Side-chain replacements in a minibinder for a Flavobacterium DUF4440 protein

The target is a DUF4440 domain-containing protein from Flavobacterium. Its site combines strands, a helical stretch and nearby loops, with both aromatic and polar side chains.

Target sequence: MRYLKFLFLGFFLMLSFNGNCQDKIVQQILDRLKAQQTCWNNGDLEGYLEFYAPLDSVRMIYSGGVVYGKNNIADFFKKYWPKERMGKLTMTDFVVEPLSKKDAFVSAKFSVEAPNGKNSSGQFSGIMRKINGLWYLYIDHSG

Starting 74-residue minibinder: SYEEAMLELVPQLMFNIDESLAPQRELARKALPIADALDSGEISGGDDIEAAEEELREYYEQIQELLRELEAQQ

The two are predicted to dock like this:
């Protein structure tokens, strides 16, 4: 009985150690996504766009199609989401699931309270990729 | 302009999973390439511009009618 309790405690500690590595990655990704949301809510579209991976294969998926490349994504947002239409972004129900040391699945609910009262809302999901020590949006799907 | 009016619908329709908006979203998805081509200058020549603007007007009016119908049901 006493020996079994010690083995159970040791097993629990090993799980906690593994969980601490994943918890750190999850927190790093959450901090990045929340910082990006803050950029949006400050009307800082350029800051918001810096969270997209600096890779030609980065993509944003929406109901109208797929936009590849950071410059094309920037042009898209400047055209369809200029500062006067950005409004207030709220994101909730974050899910972060590390897939490897350098890739993670992310999802959340989003809503935008638009200045013209024509609000939008839906699901965000994507892949975060770690590049040179920072987590970036590699695949962004909203809609 | 109808081009500008269509571009302003993208946040509402293309970044919104509300299924009651699905018909309007589909119309907007078809109209967007026309609006983009007008904005970029890809469509040139007076008759071609005029035809594209008329097609865009028809999409816009259909979207607005569906939006009015949806609002009346709520």
């Amino acid at each position: 009985m006493r020996y079994l309790k010690f083995l159970f405690l040791g097993f629990f500690l090993m799980l906690s150690f593994n969980g601490n590595c994943q918890d750190k990655i999850v927190q790093q990704i959450l901090d990045r996504l929340k910082a990006q949301q803050t950029c949006w809510n400050n009307g800082d579209l350029e800051g918001y766009l810096e969270f997209y991976a600096p890779l030609d294969s980065v993509r944003m998926i929406y109901s109208g199609g797929v936009v590849y490349g950071k410059n094309n994504i920037a042009d898209f947002f400047k055209k369809y989401w200029p500062k006067e239409r950005m409004g207030k972004l709220t994101m909730t129900d974050f899910v972060v699931e590390p897939l490897s040391k350098k890739d993670a699945f992310v999802s959340a609910k989003f809503s935008v309270e638009a200045p013209n009262g024509k609000n939008s809302s839906g699901q965000f999901s994507g892949i975060m990729r770690k590049i040179n020590g920072l987590w970036y949006l590699y695949i962004d799907h909203s809609g | 302009s109808y081009e500008e009016a269509m571009l302003e619908l993208v946040p509402q329709l293309m970044f919104n999973i509300d299924e009651s908006l699905a018909p309007q979203r589909e119309l907007a998805r078809k109209a967007l390439p026309i609006a983009d081509a007008l904005d970029s200058g890809e469509i040139s020549g007076g008759d071609d511009i005029e035809a594209a603007e008329e097609e865009l007007r028809e999409y816009y009016e259909q979207i607005q009618e569906l939006l009015r119908e949806l609002e009346a049901q709520q």

All structures here are computed, and the binding outcomes drawn from them are predictions rather than measurements. Each step alters the best binder so far, called the baseline, and is compared with it.

Is predicted binding worse or better with N to H at position 16? Far worse. This loop asparagine rests against target S120, and the histidine variant cannot be placed reliably on the target. A rigid ring may fit poorly beside the strand, and the starting design remains the baseline.

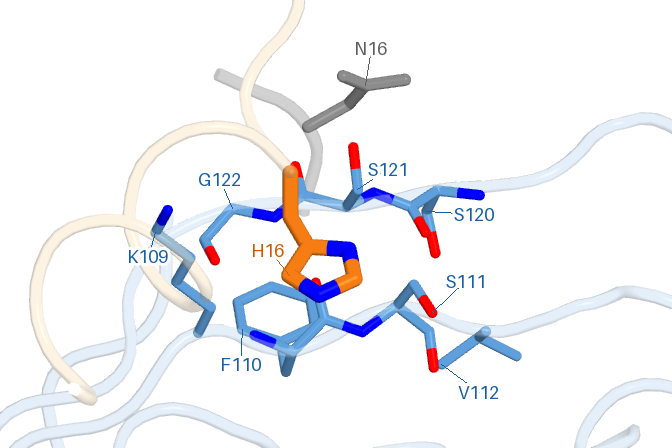
N to H at position 16, overlaid on the earlier pose near target S120 and S121, with the old side chain gray, the new one orange and target residues blue. Dashes in these pictures mark polar contacts in a single prediction; the description keeps to bonds found in a majority of the models.

V to M at position 10 makes a better binder: agree or disagree? Disagree; it is predicted to bind worse. Valine in the binder's first helix touches target Y80, while methionine leaves the binding arrangement uncertain. The spot may prefer a compact side chain, and valine stays.

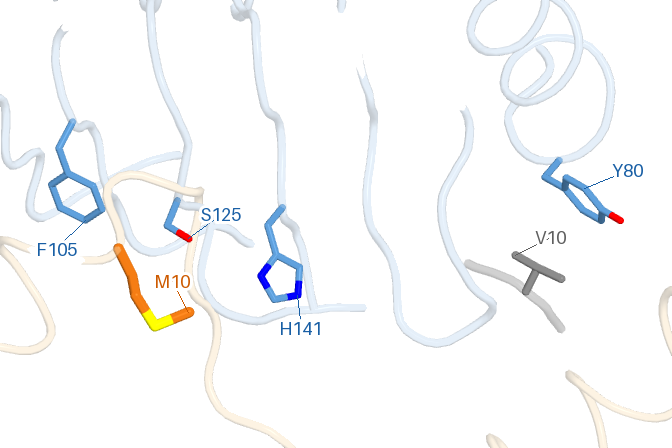
V to M at position 10, overlaid on the earlier pose, with target Y80.

Does R to Y at position 29 retain, exceed or fall short of the baseline's binding? It falls short in the prediction. Arginine in the second helix only grazes target S63 and G64, and the variant has no dependable placement. Such slight contact does not explain the loss, but arginine is kept.

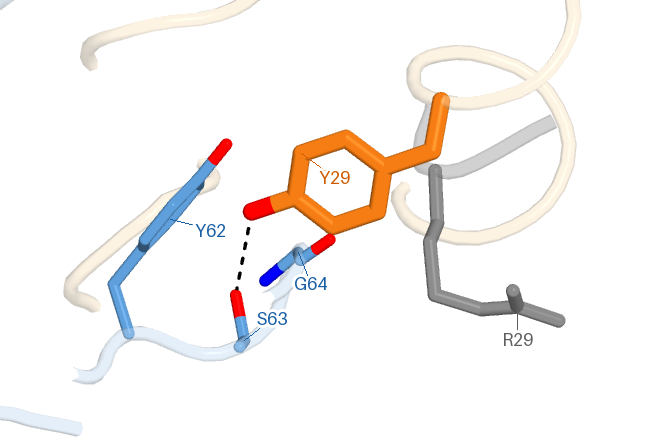
R to Y at position 29, with target Y62, S63 and G64.

How does the variant with I to S at position 17 bind compared with the baseline? More tightly, by prediction. Both loop residues form a backbone hydrogen bond with the backbone of target S121, but serine gives up isoleucine's contacts with target G122 and G143. Elsewhere, binder L9 meets target K118, and binder R29 hydrogen bonds to the backbone of target S63. A smaller, polar residue may let the binder settle more comfortably. This becomes the baseline.

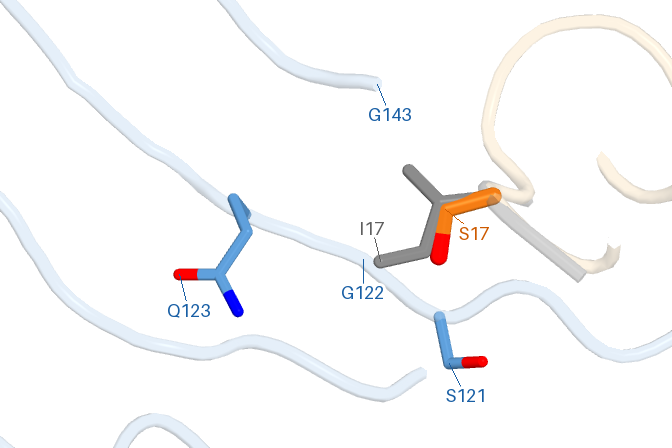
I to S at position 17, with target S121, G122 and G143.

Should M to I at position 14 be carried forward? No; predicted binding drops sharply. Methionine in the first helix lies against target Y62 and S63 and hydrogen bonds to the latter through its backbone. Isoleucine keeps only the Y62 contact, perhaps because branching near the backbone prevents a close approach.

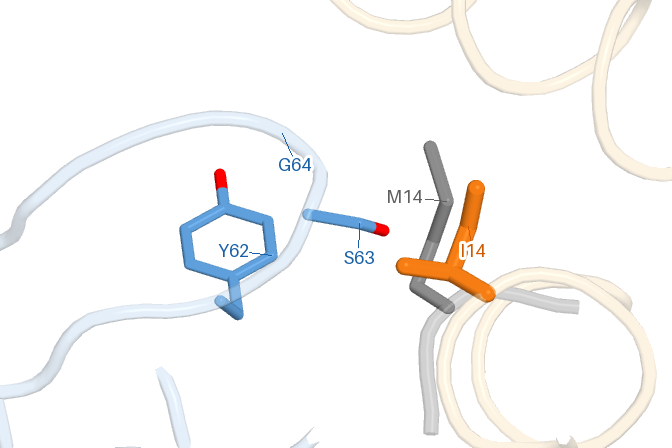
M to I at position 14, with target Y62, S63 and G64.

Is binding expected to be worse or better with R to Y at position 25? Much worse. Arginine reaches from the second helix to target S63, whereas the tyrosine variant finds no convincing fit. A stiff ring may suit this target loop less than a flexible, charged chain, which is retained.

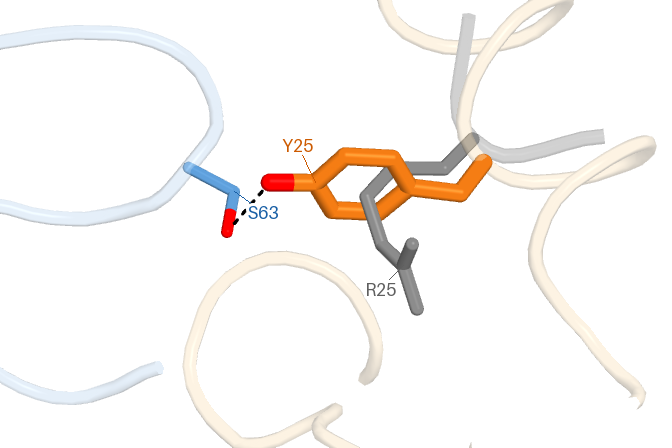
R to Y at position 25, with target S63.

P to T at position 11 with N to Y at position 16 improves on the baseline: agree or disagree? Disagree; computed binding is far worse. Proline in the first helix sits against target W81, its backbone hydrogen bonded to target S120, and asparagine bonds to the backbone of target N119. The variant's placement is unresolved. Either replacement could be responsible, and neither is kept.

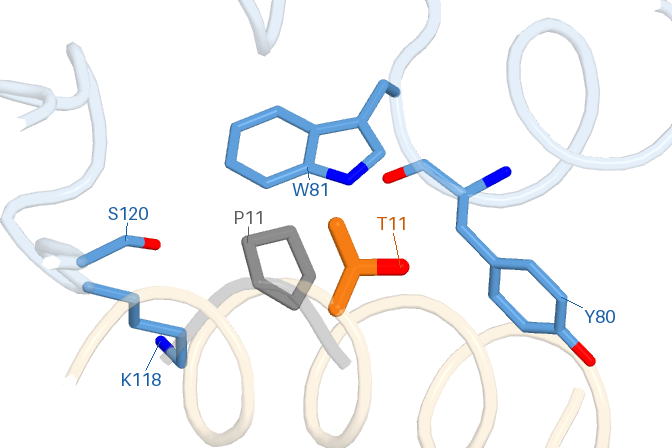
P to T at position 11, overlaid on the earlier pose, with target Y80, W81 and S120.

Does Q to M at position 12 with L to M at position 32 match, exceed or fall short of the baseline? It exceeds it in predicted binding. In the first helix, position 12 keeps target K118 and adds N119. In the second, position 32 keeps target Y80 and adds Y62. Flexible, nonpolar methionine plausibly suits both the lysine's carbon chain and the tyrosine rings. The pair enters the baseline and shares the credit.

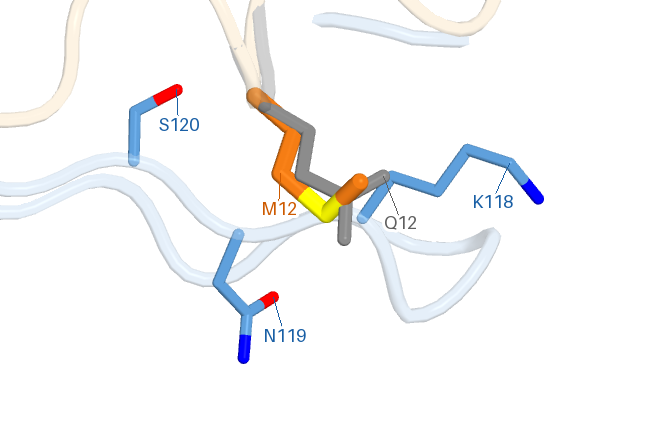
Q to M at position 12, with target K118, N119 and S120.

How does binding compare after M to E at position 12? It is modeled as weaker. Glutamate still touches target K118 but loses N119, and no salt bridge appears despite the neighboring lysine. Nonpolar contact seems more useful here than an opposite charge, so methionine stays.

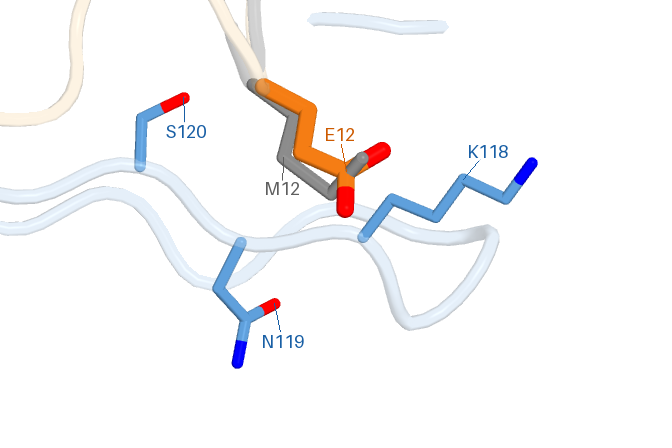
M to E at position 12, with target K118, N119 and S120.

Should M to Y at position 12 and S to G at position 17 be adopted? They are optional; predicted binding is about the same. Tyrosine covers target K118 and N119 as methionine does, and glycine keeps the bond to target S121, which needs no side chain. Nearby contacts shift, with binder F15 moving its backbone hydrogen bond from target S121 to S120. The baseline stands.

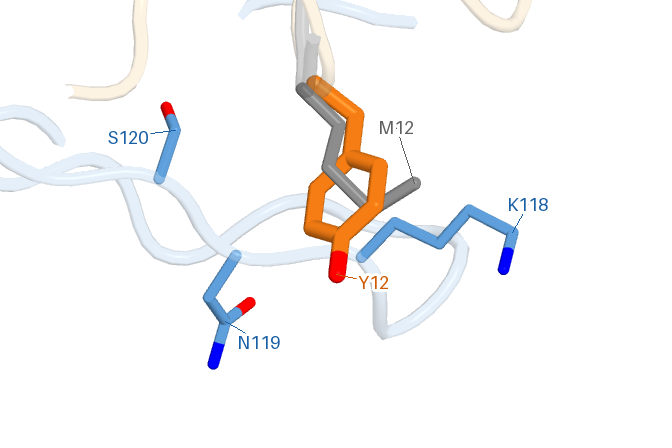
M to Y at position 12, with target K118, N119 and S120.

Is modeled binding worse or better with P to I at position 11 and N to T at position 16? Far worse. The baseline residues engage target W81, S120 and N119, but no trustworthy complex emerges for the variant. Both new side chains branch near the backbone and might distort this stretch, though their effects cannot be separated. Both are dropped.

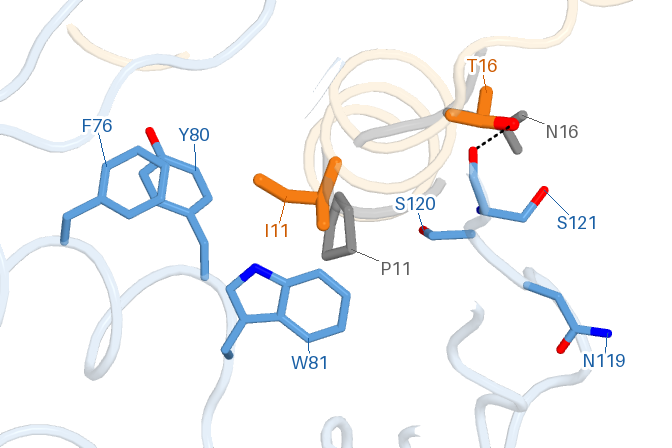
P to I at position 11 and N to T at position 16, with target W81, N119 and S120.

M to G at position 12 with N to S at position 16 gives a better binder: agree or disagree? Disagree; the prediction is worse. Glycine only brushes target K118, N119 and S120. Serine loses the hydrogen bond to target N119 and scarcely reaches S121 and G143. Binder P11 gains target Y80, but this apparently cannot offset the lost contacts or glycine's tendency to loosen a helix. The baseline is unchanged.

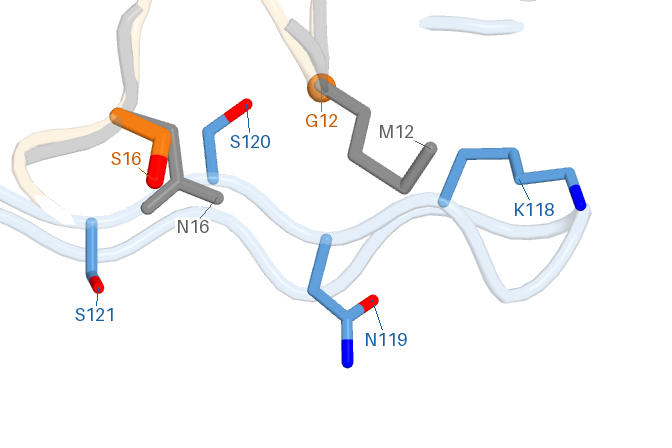
M to G at position 12 and N to S at position 16, with target K118 through S121.

Does N to Q at position 16 retain, exceed or fall short of the baseline's binding? It is predicted to retain it. The longer amide hydrogen bonds to target S121 instead of the N119 backbone, so one polar contact may substitute for another. With no clear gain, asparagine stays.

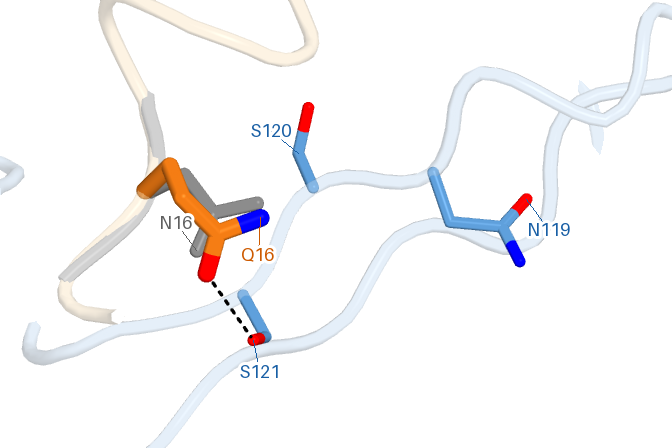
N to Q at position 16, with target N119, S120 and S121.

How does the variant with A to L at position 35 bind? More tightly than the baseline, according to the prediction. Alanine in the second helix has no consistent partner, while leucine reaches target Y80, probably covering more of its ring. Binder P11 also gains target Y80, binder F15 meets target F110, and binder E8 hydrogen bonds to target N116. Some contacts with target K118, S120 and S121 are lost, yet leucine joins the baseline.

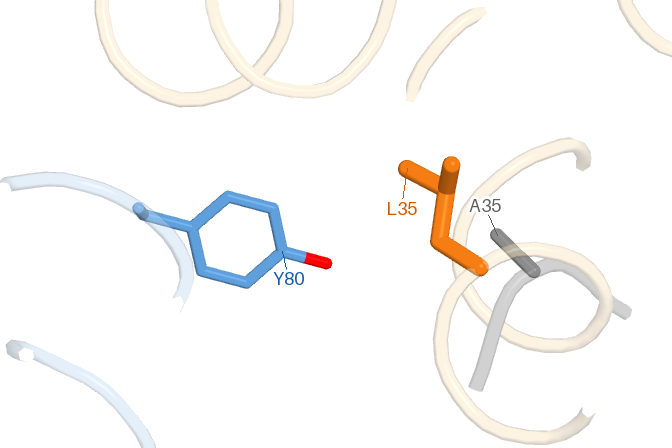
A to L at position 35, with target Y80.

Should F to S at position 15 and N to Q at position 16 go forward? No; they severely undermine predicted binding. The loop phenylalanine nestles among target M60, Y62, F76, W81, F110 and S142, and asparagine touches target S120. The variant cannot be positioned with any certainty. Since glutamine alone is tolerated on the previous baseline, the likely cause is removing the ring from this largely aromatic pocket.

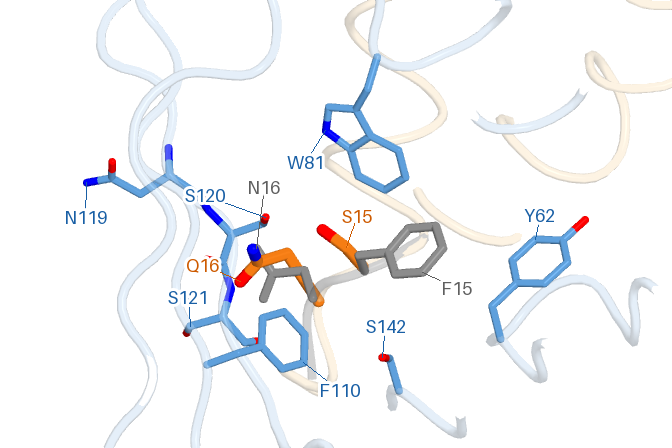
F to S at position 15 and N to Q at position 16, overlaid on the earlier pose, with target Y62, W81, F110 and S120.

Is predicted binding worse or better with L to A at position 7? Neither; it is about unchanged. Leucine in the first helix touches target K79 and Y80, and alanine keeps only Y80. A new salt bridge from binder E3 to target K79 may compensate. The baseline keeps leucine.

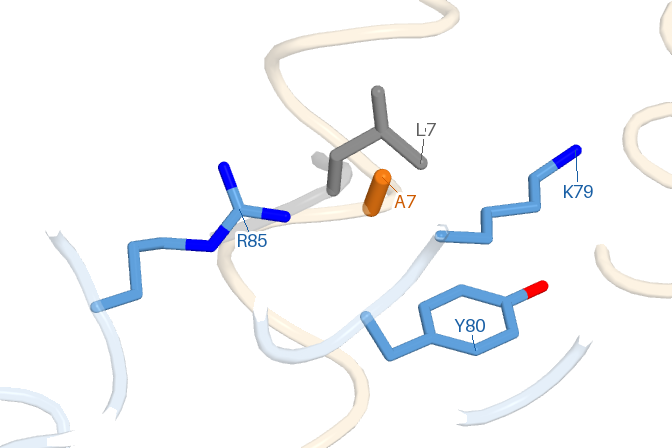
L to A at position 7, with target K79, Y80 and R85.

The best design in the series carries I to S at position 17, Q to M at position 12, L to M at position 32 and A to L at position 35. It is predicted to bind far better than the start, with a confidently modeled interface.

Its sequence: SYEEAMLELVPMLMFNSDESLAPQRELARKAMPILDALDSGEISGGDDIEAAEEELREYYEQIQELLRELEAQQ

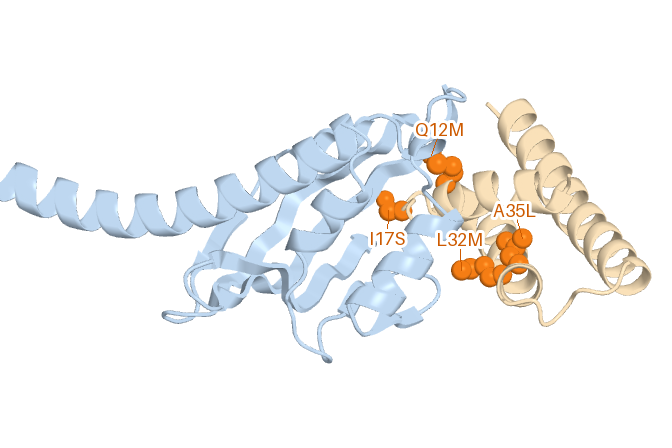
The whole final complex, with the target pale blue, the binder pale orange and side chains that differ from the start as orange spheres.

The predictions favor a binder that fills the target's aromatic pocket with phenylalanine at position 15 and surrounds target Y80 with nonpolar side chains, here binder V10, P11, M32 and L35. They favor methionine at position 14 against target Y62 and S63, and a sizable uncharged residue at position 12 along target K118 and N119. The binder's loop does best with an amide at position 16 and a small residue at 17, whose backbone pairs with target S121. Binder D36 and D39 form salt bridges with target K79, though no step tests them, and position 7 tolerates a smaller side chain.

The predictions disfavor methionine at position 10, glutamate at 12, isoleucine at 14, histidine at 16, and tyrosine in place of arginine at 25 or 29. Replacing binder P11 or F15, or putting glycine at 12, also looks costly, although that evidence comes only from paired replacements.